Biochemist: The target is a bacterial DinB family protein: MLTKDDLLQSLLAECDIAVHLFGKLPAGAMDYRPSENQRTTRELLQYLGFCGIGALSAMTDGNWDGYQAWAERLGKRSVDDFVSTMEEQKAALTEAFAQLTEDDMLRDATLPVGTVVSLERALMETALKWLVGYRMQLFLYAKAAGNDEIWTPDCWVGVSMPRDAAPAE

The starting design is a minibinder of 65 residues: MEELLKKRFTPEESELLKEHFIAANGGNEKSGYRFLLYLLEEAEIDDDVYGFLAVVVRIAKAKAQ

Computed backbone of the complex, before any changes:
């Protein structure tokens, strides 16, 4: 069965993978965007910097004031500070989870679209889903902006691994 | 806010969005309008945020039937 701590560890792992992928961005990547109305890499990193703790606050509080406060505190930082921003988000997530009981995880929460589910489901559907989705997007941005070397280990595990040492020719 | 709502949404749709985001903020009108304004401003430059607002409208219309 999934525990409160299992969910927290998944959120923290996504933050770590995002930091790994940030380190793989090629020169000039910050202004890349796949289309005019999509986030640039810079804007995507800014959103990643707060979206986990922002979603957690919204779901636990039952209002979006805390989300907006986290967006201001962490989501407006220079991308040069992304690593420290993600460490702050990880610490905030850890502290917030320490304040929740397993019983709290079963109480009602309201998803952004209005559906009422358990808090644990709401956190999976928001904080975790958002971090996973935007981390995958960051992976694809790094590739599109010019880093052809990253692959499955970088994307899903957050580690650098050579593709192979001895391809033919 | 009303100017931004009129760009993309009918008066019916605008009222559905207001009701939704007031409810999303514990029934607090000030908080609901503040969050809706935040989302409307983001939607001007971000299709993902506009798409979210469109989903909310579609769901709300389906419930009204």
């Amino acid at each position: 069965m999934l525990t409160k701590d299992d969910l927290l560890q998944s959120l923290l792992a996504e933050c770590d993978i995002a930091v790994h992928l940030f380190g793989k961005l090629p020169a000039g990547a910050m202004d890349y965007r796949p289309s005019e109305n999509q986030r640039t890499t810079r804007e995507l990193l800014q959103y990643l910097g707060f979206c986990g703790i922002g979603a957690l606050s919204a779901m636990t509080d039952g209002n979006w004031d805390g989300y907006q406060a986290w967006a201001e505190r962490l989501g407006k930082r220079s991308v040069d500070d992304f690593v420290s921003t993600m460490e702050e988000q990880k610490a905030a997530l850890t502290e917030a989870f320490a304040q929740l009981t397993e019983d709290d995880m079963l109480r009602d929460a309201t998803l952004p679209v209005g559906t009422v589910v358990s808090l644990e489901r709401a956190l999976m559907e928001t904080a975790l889903k958002w971090l996973v989705g935007y981390r995958m997007q960051l992976f694809l941005y790094a590739k599109a902006a010019g880093n052809d070397e990253i692959w499955t280990p970088d994307c899903w595990v957050g580690v650098s691994m050579p593709r192979d040492a001895a391809p033919a020719e | 806010m009303e100017e931004l709502l009129k760009k993309r949404f009918t008066p019916e749709e605008s009222e559905l969005l207001k009701e939704h985001f007031i409810a999303a903020n514990g029934g607090n009108e000030k908080s609901g309008y503040r969050f809706l304004l935040y989302l409307l401003e983001e939607a001007e430059i971000d299709d993902d945020v506009y798409g979210f607002l469109a989903v909310v409208v579609r769901i709300a219309k389906a419930k009204a039937q």

Where do they meet?

Structural biologist: These structures and binding effects are model predictions, so experiments might show something different. Binder helices 2 and 3 meet the target's stretch from N63 to Q68, while helices 2 and 4 touch its P112 and V113. Binder D46 and D47 sit against the target loop carrying N37 and R39.

Biochemist: The first trial changes the binder by R to V at position 34 and F to I at position 52. What happens?

Structural biologist: R34 forms a salt bridge with target D65, and F52 rests on target P112 and V113. The predicted effect is strongly negative. No reliable bound arrangement emerges, so new contacts cannot be described. The starting design remains the current lead.

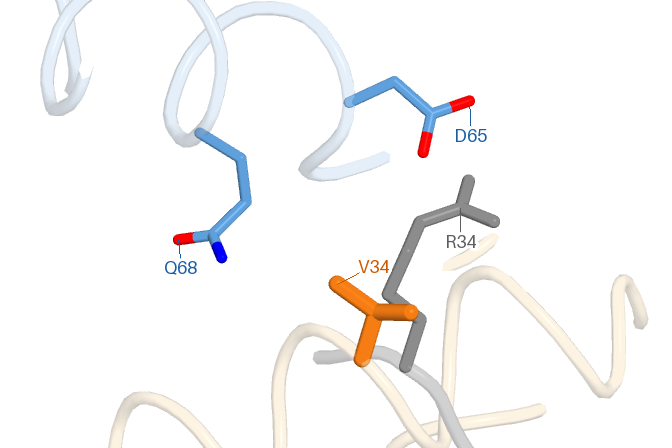
R to V at position 34 near target D65 and Q68, with the old side chain gray, the new one orange and target residues blue. Dashes in these pictures mark polar contacts in a single prediction; the text follows the consensus of the predictions, so the two can differ.

Biochemist: What about I to L at position 45 with F to V at position 52?

Structural biologist: I45 grazes target N37, and F52 covers target P112 and V113. Computed binding goes down. Neither new residue keeps a steady contact, and valine may be too short to reach that nonpolar patch.

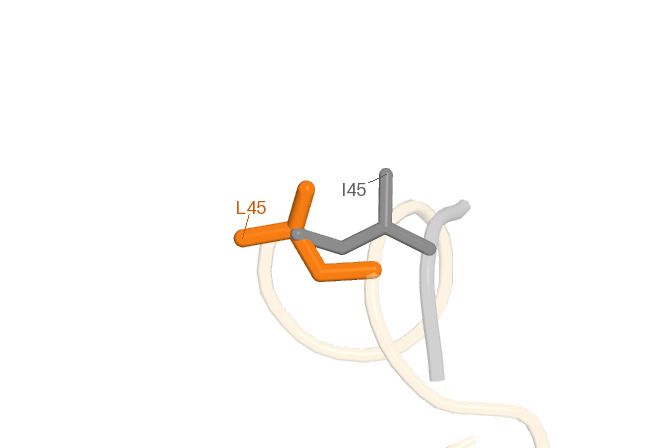
I to L at position 45, with no target residue close enough to draw.

Biochemist: And Y to H at position 38 with I to V at position 59?

Structural biologist: Y38 lies against target Y67, and I59 against target V113. The pair scores below the current lead. H38 only brushes target Q68, and V59 hardly reaches V113. Binder V56 now meets V113, but apparently cannot make up for the lost packing.

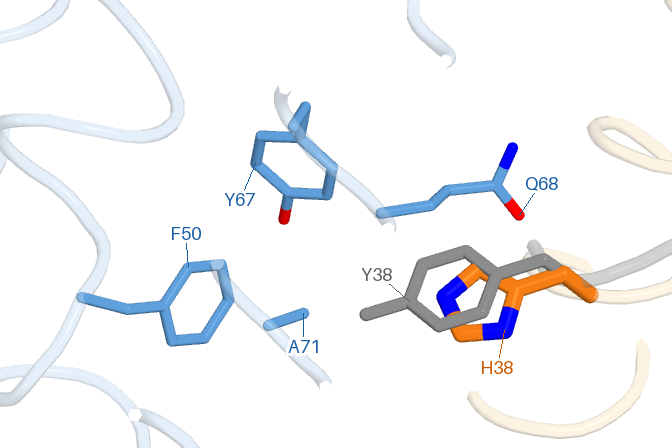
Y to H at position 38, with target F50, Y67, Q68 and A71.

Biochemist: What about D to F at position 48 with I to R at position 59?

Structural biologist: Both are in binder helix 4, where D48 skims target Q38 and R39 and I59 touches target V113. Computed binding goes up, and this becomes the current lead. F48 settles against target Y134, while R59 keeps the V113 contact and hydrogen bonds to target T115. Elsewhere, binder Y38 gains a hydrogen bond to target Y67, and binder I45 gains a backbone hydrogen bond with target R39 and contact with E43. The added ring may help, as may arginine's combination of a long stem and polar tip, but their shares cannot be separated.

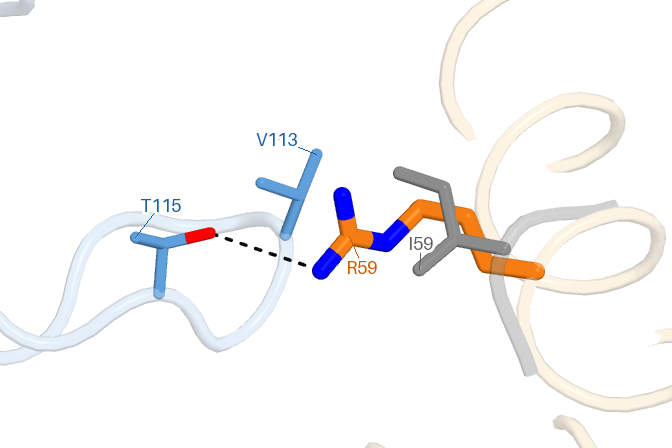
I to R at position 59, with target V113 and T115.

Biochemist: How do F to Y at position 35 and Y to H at position 38 fare?

Structural biologist: In helix 3, F35 contacts target W64, Y67 and Q68, and Y38 both touches and hydrogen bonds to Y67. The pair is disfavored by the calculation. Y35 keeps W64 and Y67, while H38 keeps both Y67 interactions and adds Q68. Such similar contacts do not explain the decline.

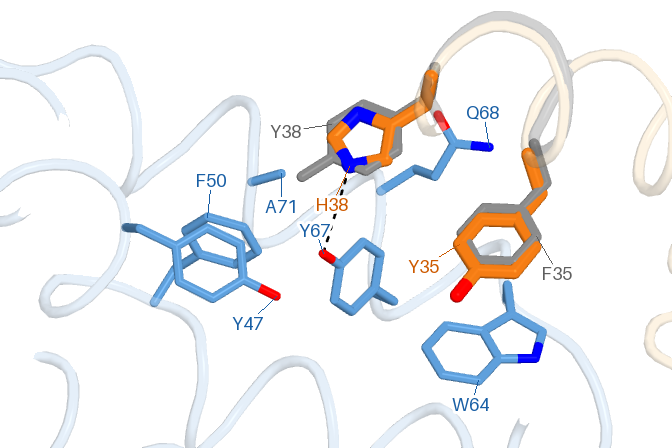
Y to H at position 38 and F to Y at position 35, with target W64, Y67 and Q68.

Biochemist: And A to M at position 24 with E to Q at position 42?

Structural biologist: A24, in helix 2, scarcely reaches target G62, N63 and W64. E42, in helix 3, forms a salt bridge with target R39. The predicted effect is positive, so both replacements join the current lead. M24 fits against target W64, T110 and P112, and Q42 hydrogen bonds to R39, though binder Y38 loses its hydrogen bond to target Y67. Methionine plausibly fills space that alanine leaves open, but its contribution is not isolated.

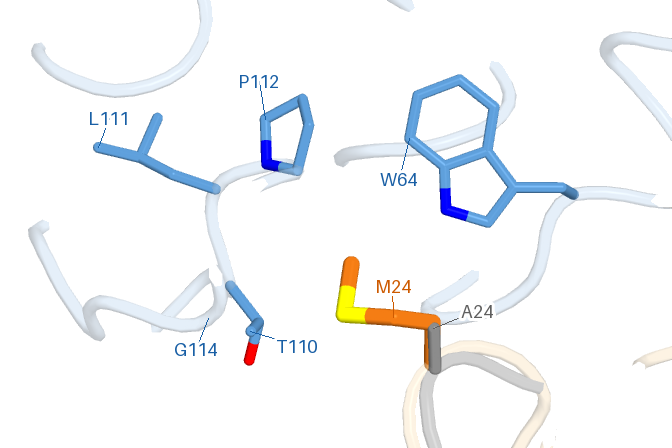
A to M at position 24, with target W64, T110 and P112.

Biochemist: What comes of S to Q at position 31 with Y to S at position 38?

Structural biologist: S31 hydrogen bonds to target D65, and Y38 leans on target Y67. Computed binding goes down sharply. Q31 keeps the bond and touches target N63, but S38 merely grazes target Q68. Binder N25 loses its packing against target W64, and binder I45 its backbone bond to target R39. Removing the ring may unsettle the wider interface.

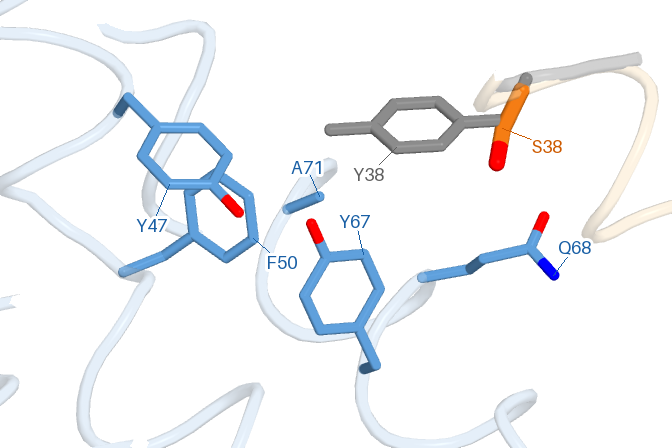
Y to S at position 38, with target Y67, Q68 and A71.

Biochemist: And S to Y at position 31 with V to H at position 49?

Structural biologist: S31 bonds to target D65, while V49 lightly touches target R39. This scores far below the current lead. Y31 lies against D65 without the hydrogen bond, H49 meets target Y47, and binder I45 loses its backbone bond to R39. The added bulk seems to cost polar interactions.

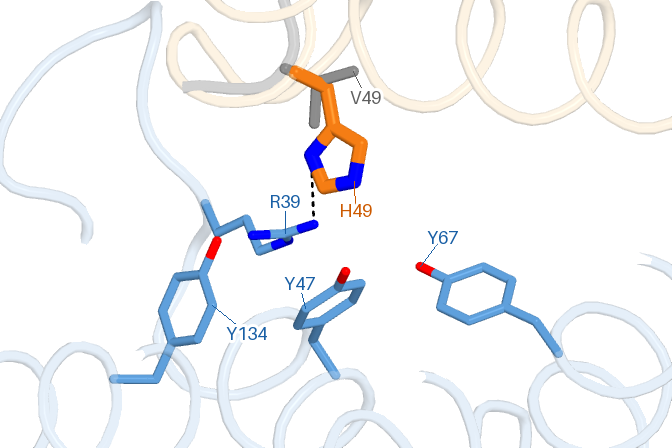
V to H at position 49, with target R39, Y47, Y67 and Y134.

Biochemist: What about F to N at position 35 with D to L at position 47?

Structural biologist: F35 touches target W64, Y67 and Q68, and D47 sits against target N37, bonded backbone to backbone. Computed binding is essentially unchanged, and the current lead stays. N35 retains only W64, while L47 preserves both N37 interactions, as a backbone bond needs no particular side chain. Binder F48 leaves target Y134, but binder R34 and Y38 gain target Q68 and A71, respectively, perhaps offsetting the losses.

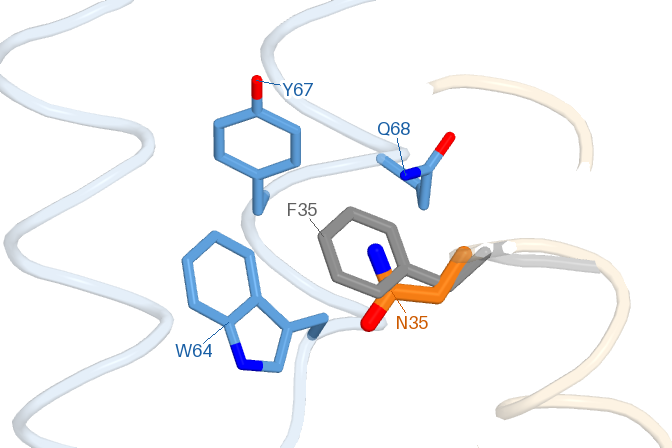
F to N at position 35, with target W64, Y67 and Q68.

Biochemist: How about Q to L at position 42 with D to W at position 46?

Structural biologist: Both old residues engage target R39, Q42 by a hydrogen bond and the loop residue D46 by packing and a salt bridge. The replacements are predicted to destabilize the complex greatly. The binder cannot be placed with confidence, possibly because the charged arginine loses two polar partners at once.

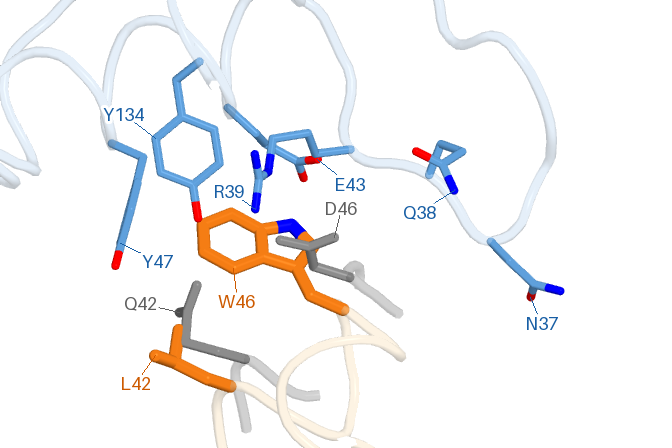
D to W at position 46 and Q to L at position 42, with target N37, Q38, R39 and E43.

Biochemist: And Y to E at position 38 with F to N at position 48?

Structural biologist: Their rings rest on target Y67 and Y134, respectively. The calculation strongly disfavors this trial. E38 just skims target Q68, and N48 target Q38. Smaller polar groups probably cannot replace broad rings against those tyrosines.

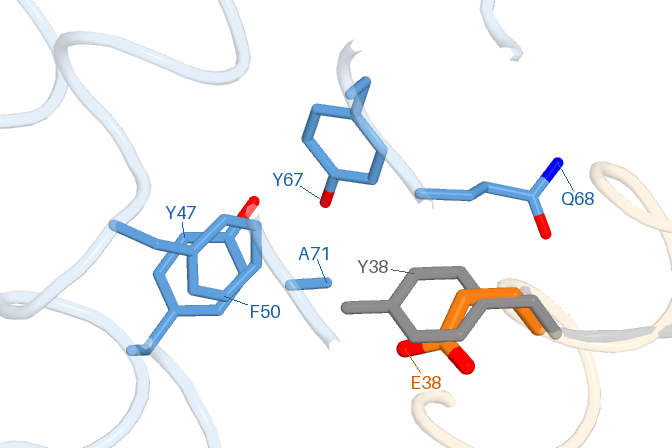
Y to E at position 38, with target Y47, F50, Y67 and Q68.

Biochemist: What follows from R to Q at position 34 with D to S at position 47?

Structural biologist: R34 pairs with target D65, and D47 holds target N37. The predicted effect is negative. S47 keeps that hold and adds hydrogen bonds to target N37 and Q38, but Q34 only brushes target Q68. Losing the salt bridge may outweigh the extra bonds.

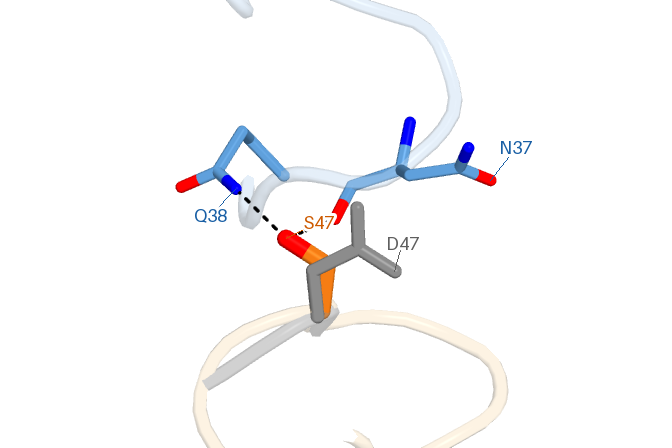
D to S at position 47, with target N37 and Q38.

Biochemist: And R to K at position 34 with Y to V at position 38?

Structural biologist: The old partners are target D65 and Y67, respectively. Computed binding goes down steeply. Both new residues only graze target Q68, so keeping the positive charge does not preserve the salt bridge here. Binder Q42 and I45 also lose their bonds to target R39, and I45 leaves target E43, suggesting that helix 3 sits less snugly.

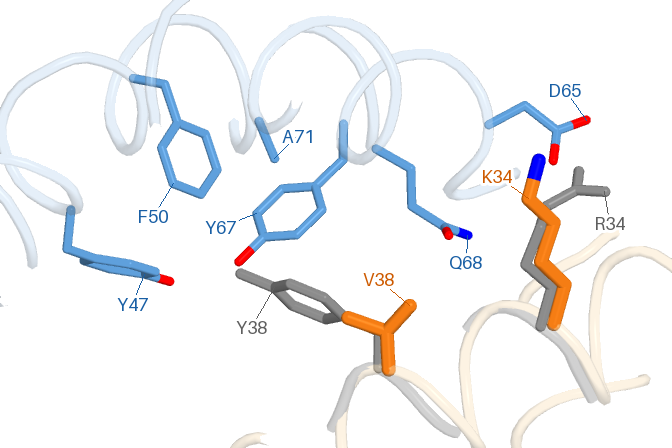
Y to V at position 38 and R to K at position 34, with target D65, Y67 and Q68.

Biochemist: What about Q to E at position 42 with I to M at position 45?

Structural biologist: Q42 and the backbone of I45 hydrogen bond to target R39, and I45 touches target E43. The pair scores below the current lead. E42 restores the salt bridge to R39, while M45 keeps E43 but loses the backbone bond, which may matter more than the regained charge pair.

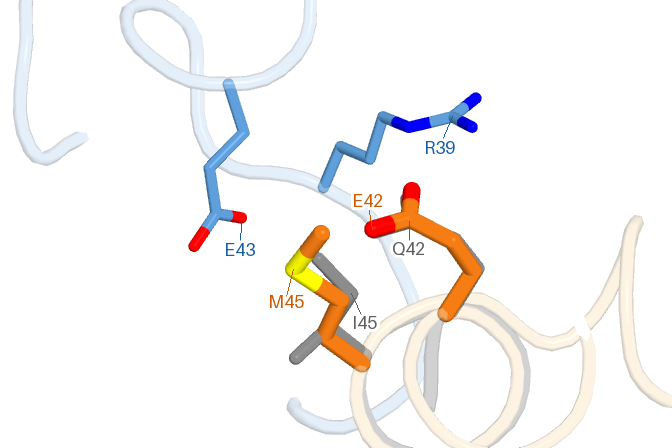
I to M at position 45 and Q to E at position 42, with target R39 and E43.

Biochemist: And N to L at position 25 with F to L at position 52?

Structural biologist: N25 nestles against target N63 and W64, bonding to the latter's backbone, and F52 covers target P112 and V113. The predicted effect is strongly negative, with no dependable bound structure. Leucine can supply neither asparagine's side-chain hydrogen bond nor phenylalanine's flat ring, and either loss could be responsible.

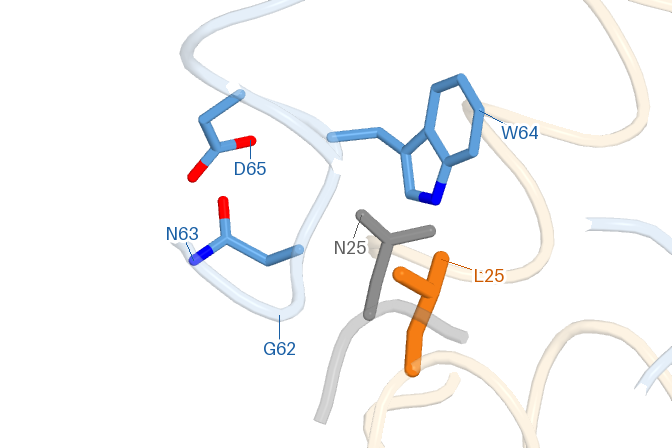
N to L at position 25, with target G62, N63, W64 and D65.

Biochemist: How do F to I at position 35 and F to R at position 52 fare?

Structural biologist: F35 meets target W64, Y67 and Q68, and F52 meets target P112 and V113. This trial is predicted to destabilize the complex. I35 keeps the same partners, whereas R52 moves to target W130 and hydrogen bonds to target Y134. Leaving the nonpolar loop patch is the likelier cost.

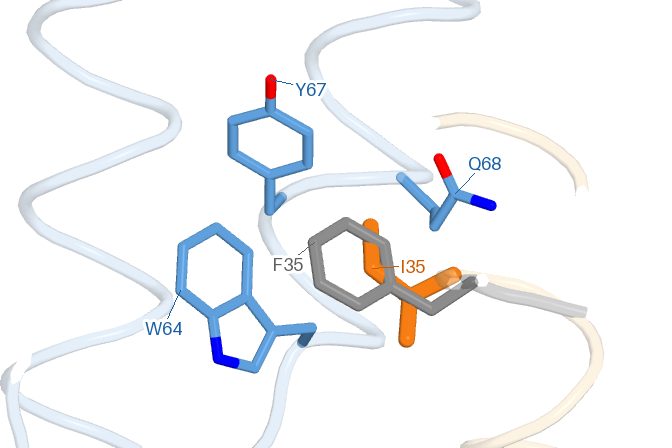
F to I at position 35, with target W64, Y67 and Q68.

Biochemist: What about V to L at position 56 with R to F at position 59?

Structural biologist: V56 has no consistent partner, while R59 touches target V113 and bonds to T115. The result scores far below the current lead. L56 reaches V113, but F59 only skims it and cannot make the hydrogen bond. Binder F52 loses V113 and binder M24 loses target T110, so crowding may disturb the fit around this loop.

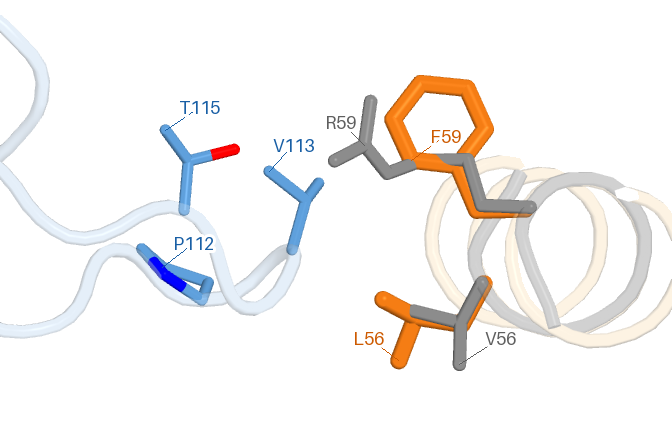
R to F at position 59 and V to L at position 56, with target P112, V113 and T115.

Biochemist: And N to T at position 25 with R to Y at position 34?

Structural biologist: N25 bonds to the backbone of target W64, and R34 pairs with target D65. The replacements are heavily disfavored by the calculation, and the binder's placement becomes uncertain. Disrupting neighboring polar anchors is a plausible cause.

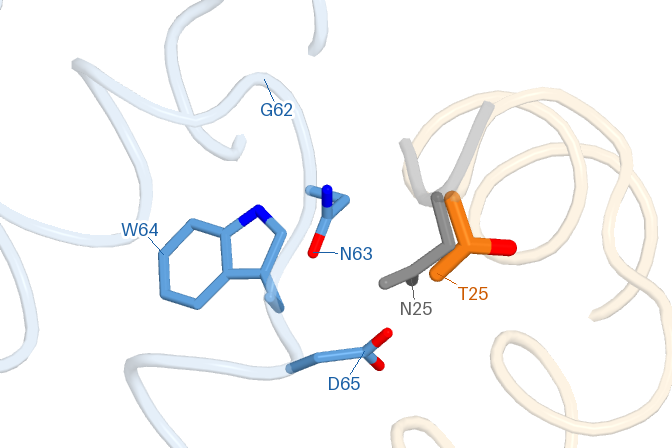
N to T at position 25, with target G62, N63, W64 and D65.

Biochemist: What comes of H to Y at position 20 with F to M at position 52?

Structural biologist: H20 bonds to the backbone of target P112 and touches V113, and F52 rests on both. Computed binding goes down. Y20 bonds to the backbone of target P112, V113 and G114, but M52 hardly reaches V113. Binder R59 trades its bond to target T115 for the V113 backbone, binder M24 loses target T110, and binder R34 gains target Q68. Extra hydrogen bonds apparently do not replace nonpolar packing here.

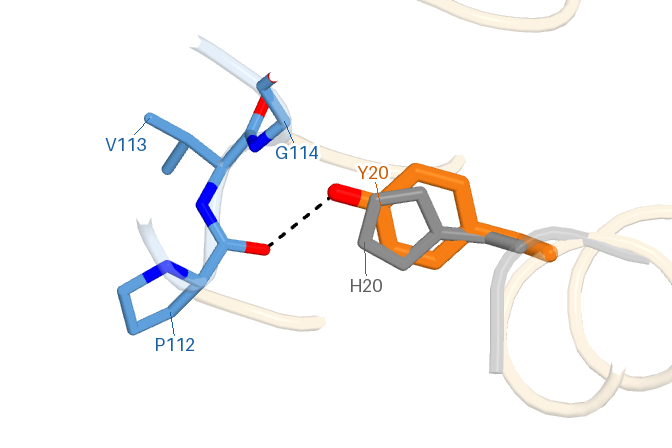
H to Y at position 20, with target P112, V113 and G114.

Biochemist: Which design is best overall?

Structural biologist: It carries A to M at position 24, E to Q at position 42, D to F at position 48 and I to R at position 59. It scores far above the start, with a confidently predicted interface: MEELLKKRFTPEESELLKEHFIAMNGGNEKSGYRFLLYLLEQAEIDDFVYGFLAVVVRRAKAKAQ

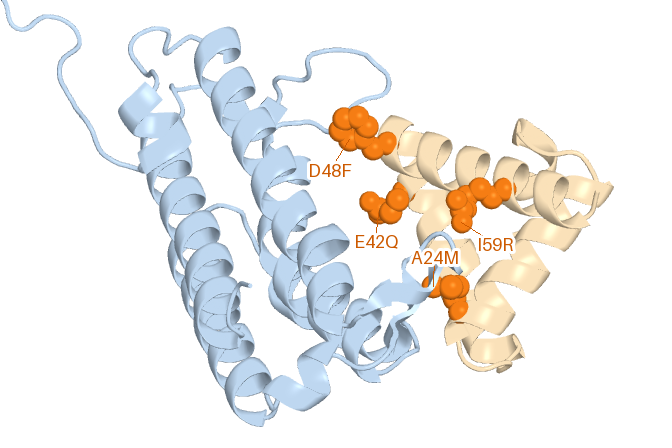
The whole final complex, with the target pale blue, the binder pale orange and side chains that differ from the start as orange spheres.

Biochemist: So what does this target want from a binder?

Structural biologist: The replacements come in pairs, so individual preferences are inferences. The predictions favor covering the target loop from T110 to T115 with binder H20, nonpolar M24, aromatic F52 and long, hydrogen-bonding R59. Around target W64, D65 and Y67, they favor hydrogen bonds from binder N25 and S31, a salt bridge from R34 and the ring of Y38. Target R39 suits polar Q42 and acidic D46 on the binder, with I45 keeping its backbone bond.

Binder F48 offers a ring to target Y134, though one variant loses that contact at no net cost, and binder positions 35 and 47 show some tolerance. The predictions disfavor every pair that replaces binder R34, Y38 or F52, and they argue against trading polar anchors for bulk or giving up nonpolar packing for extra hydrogen bonds.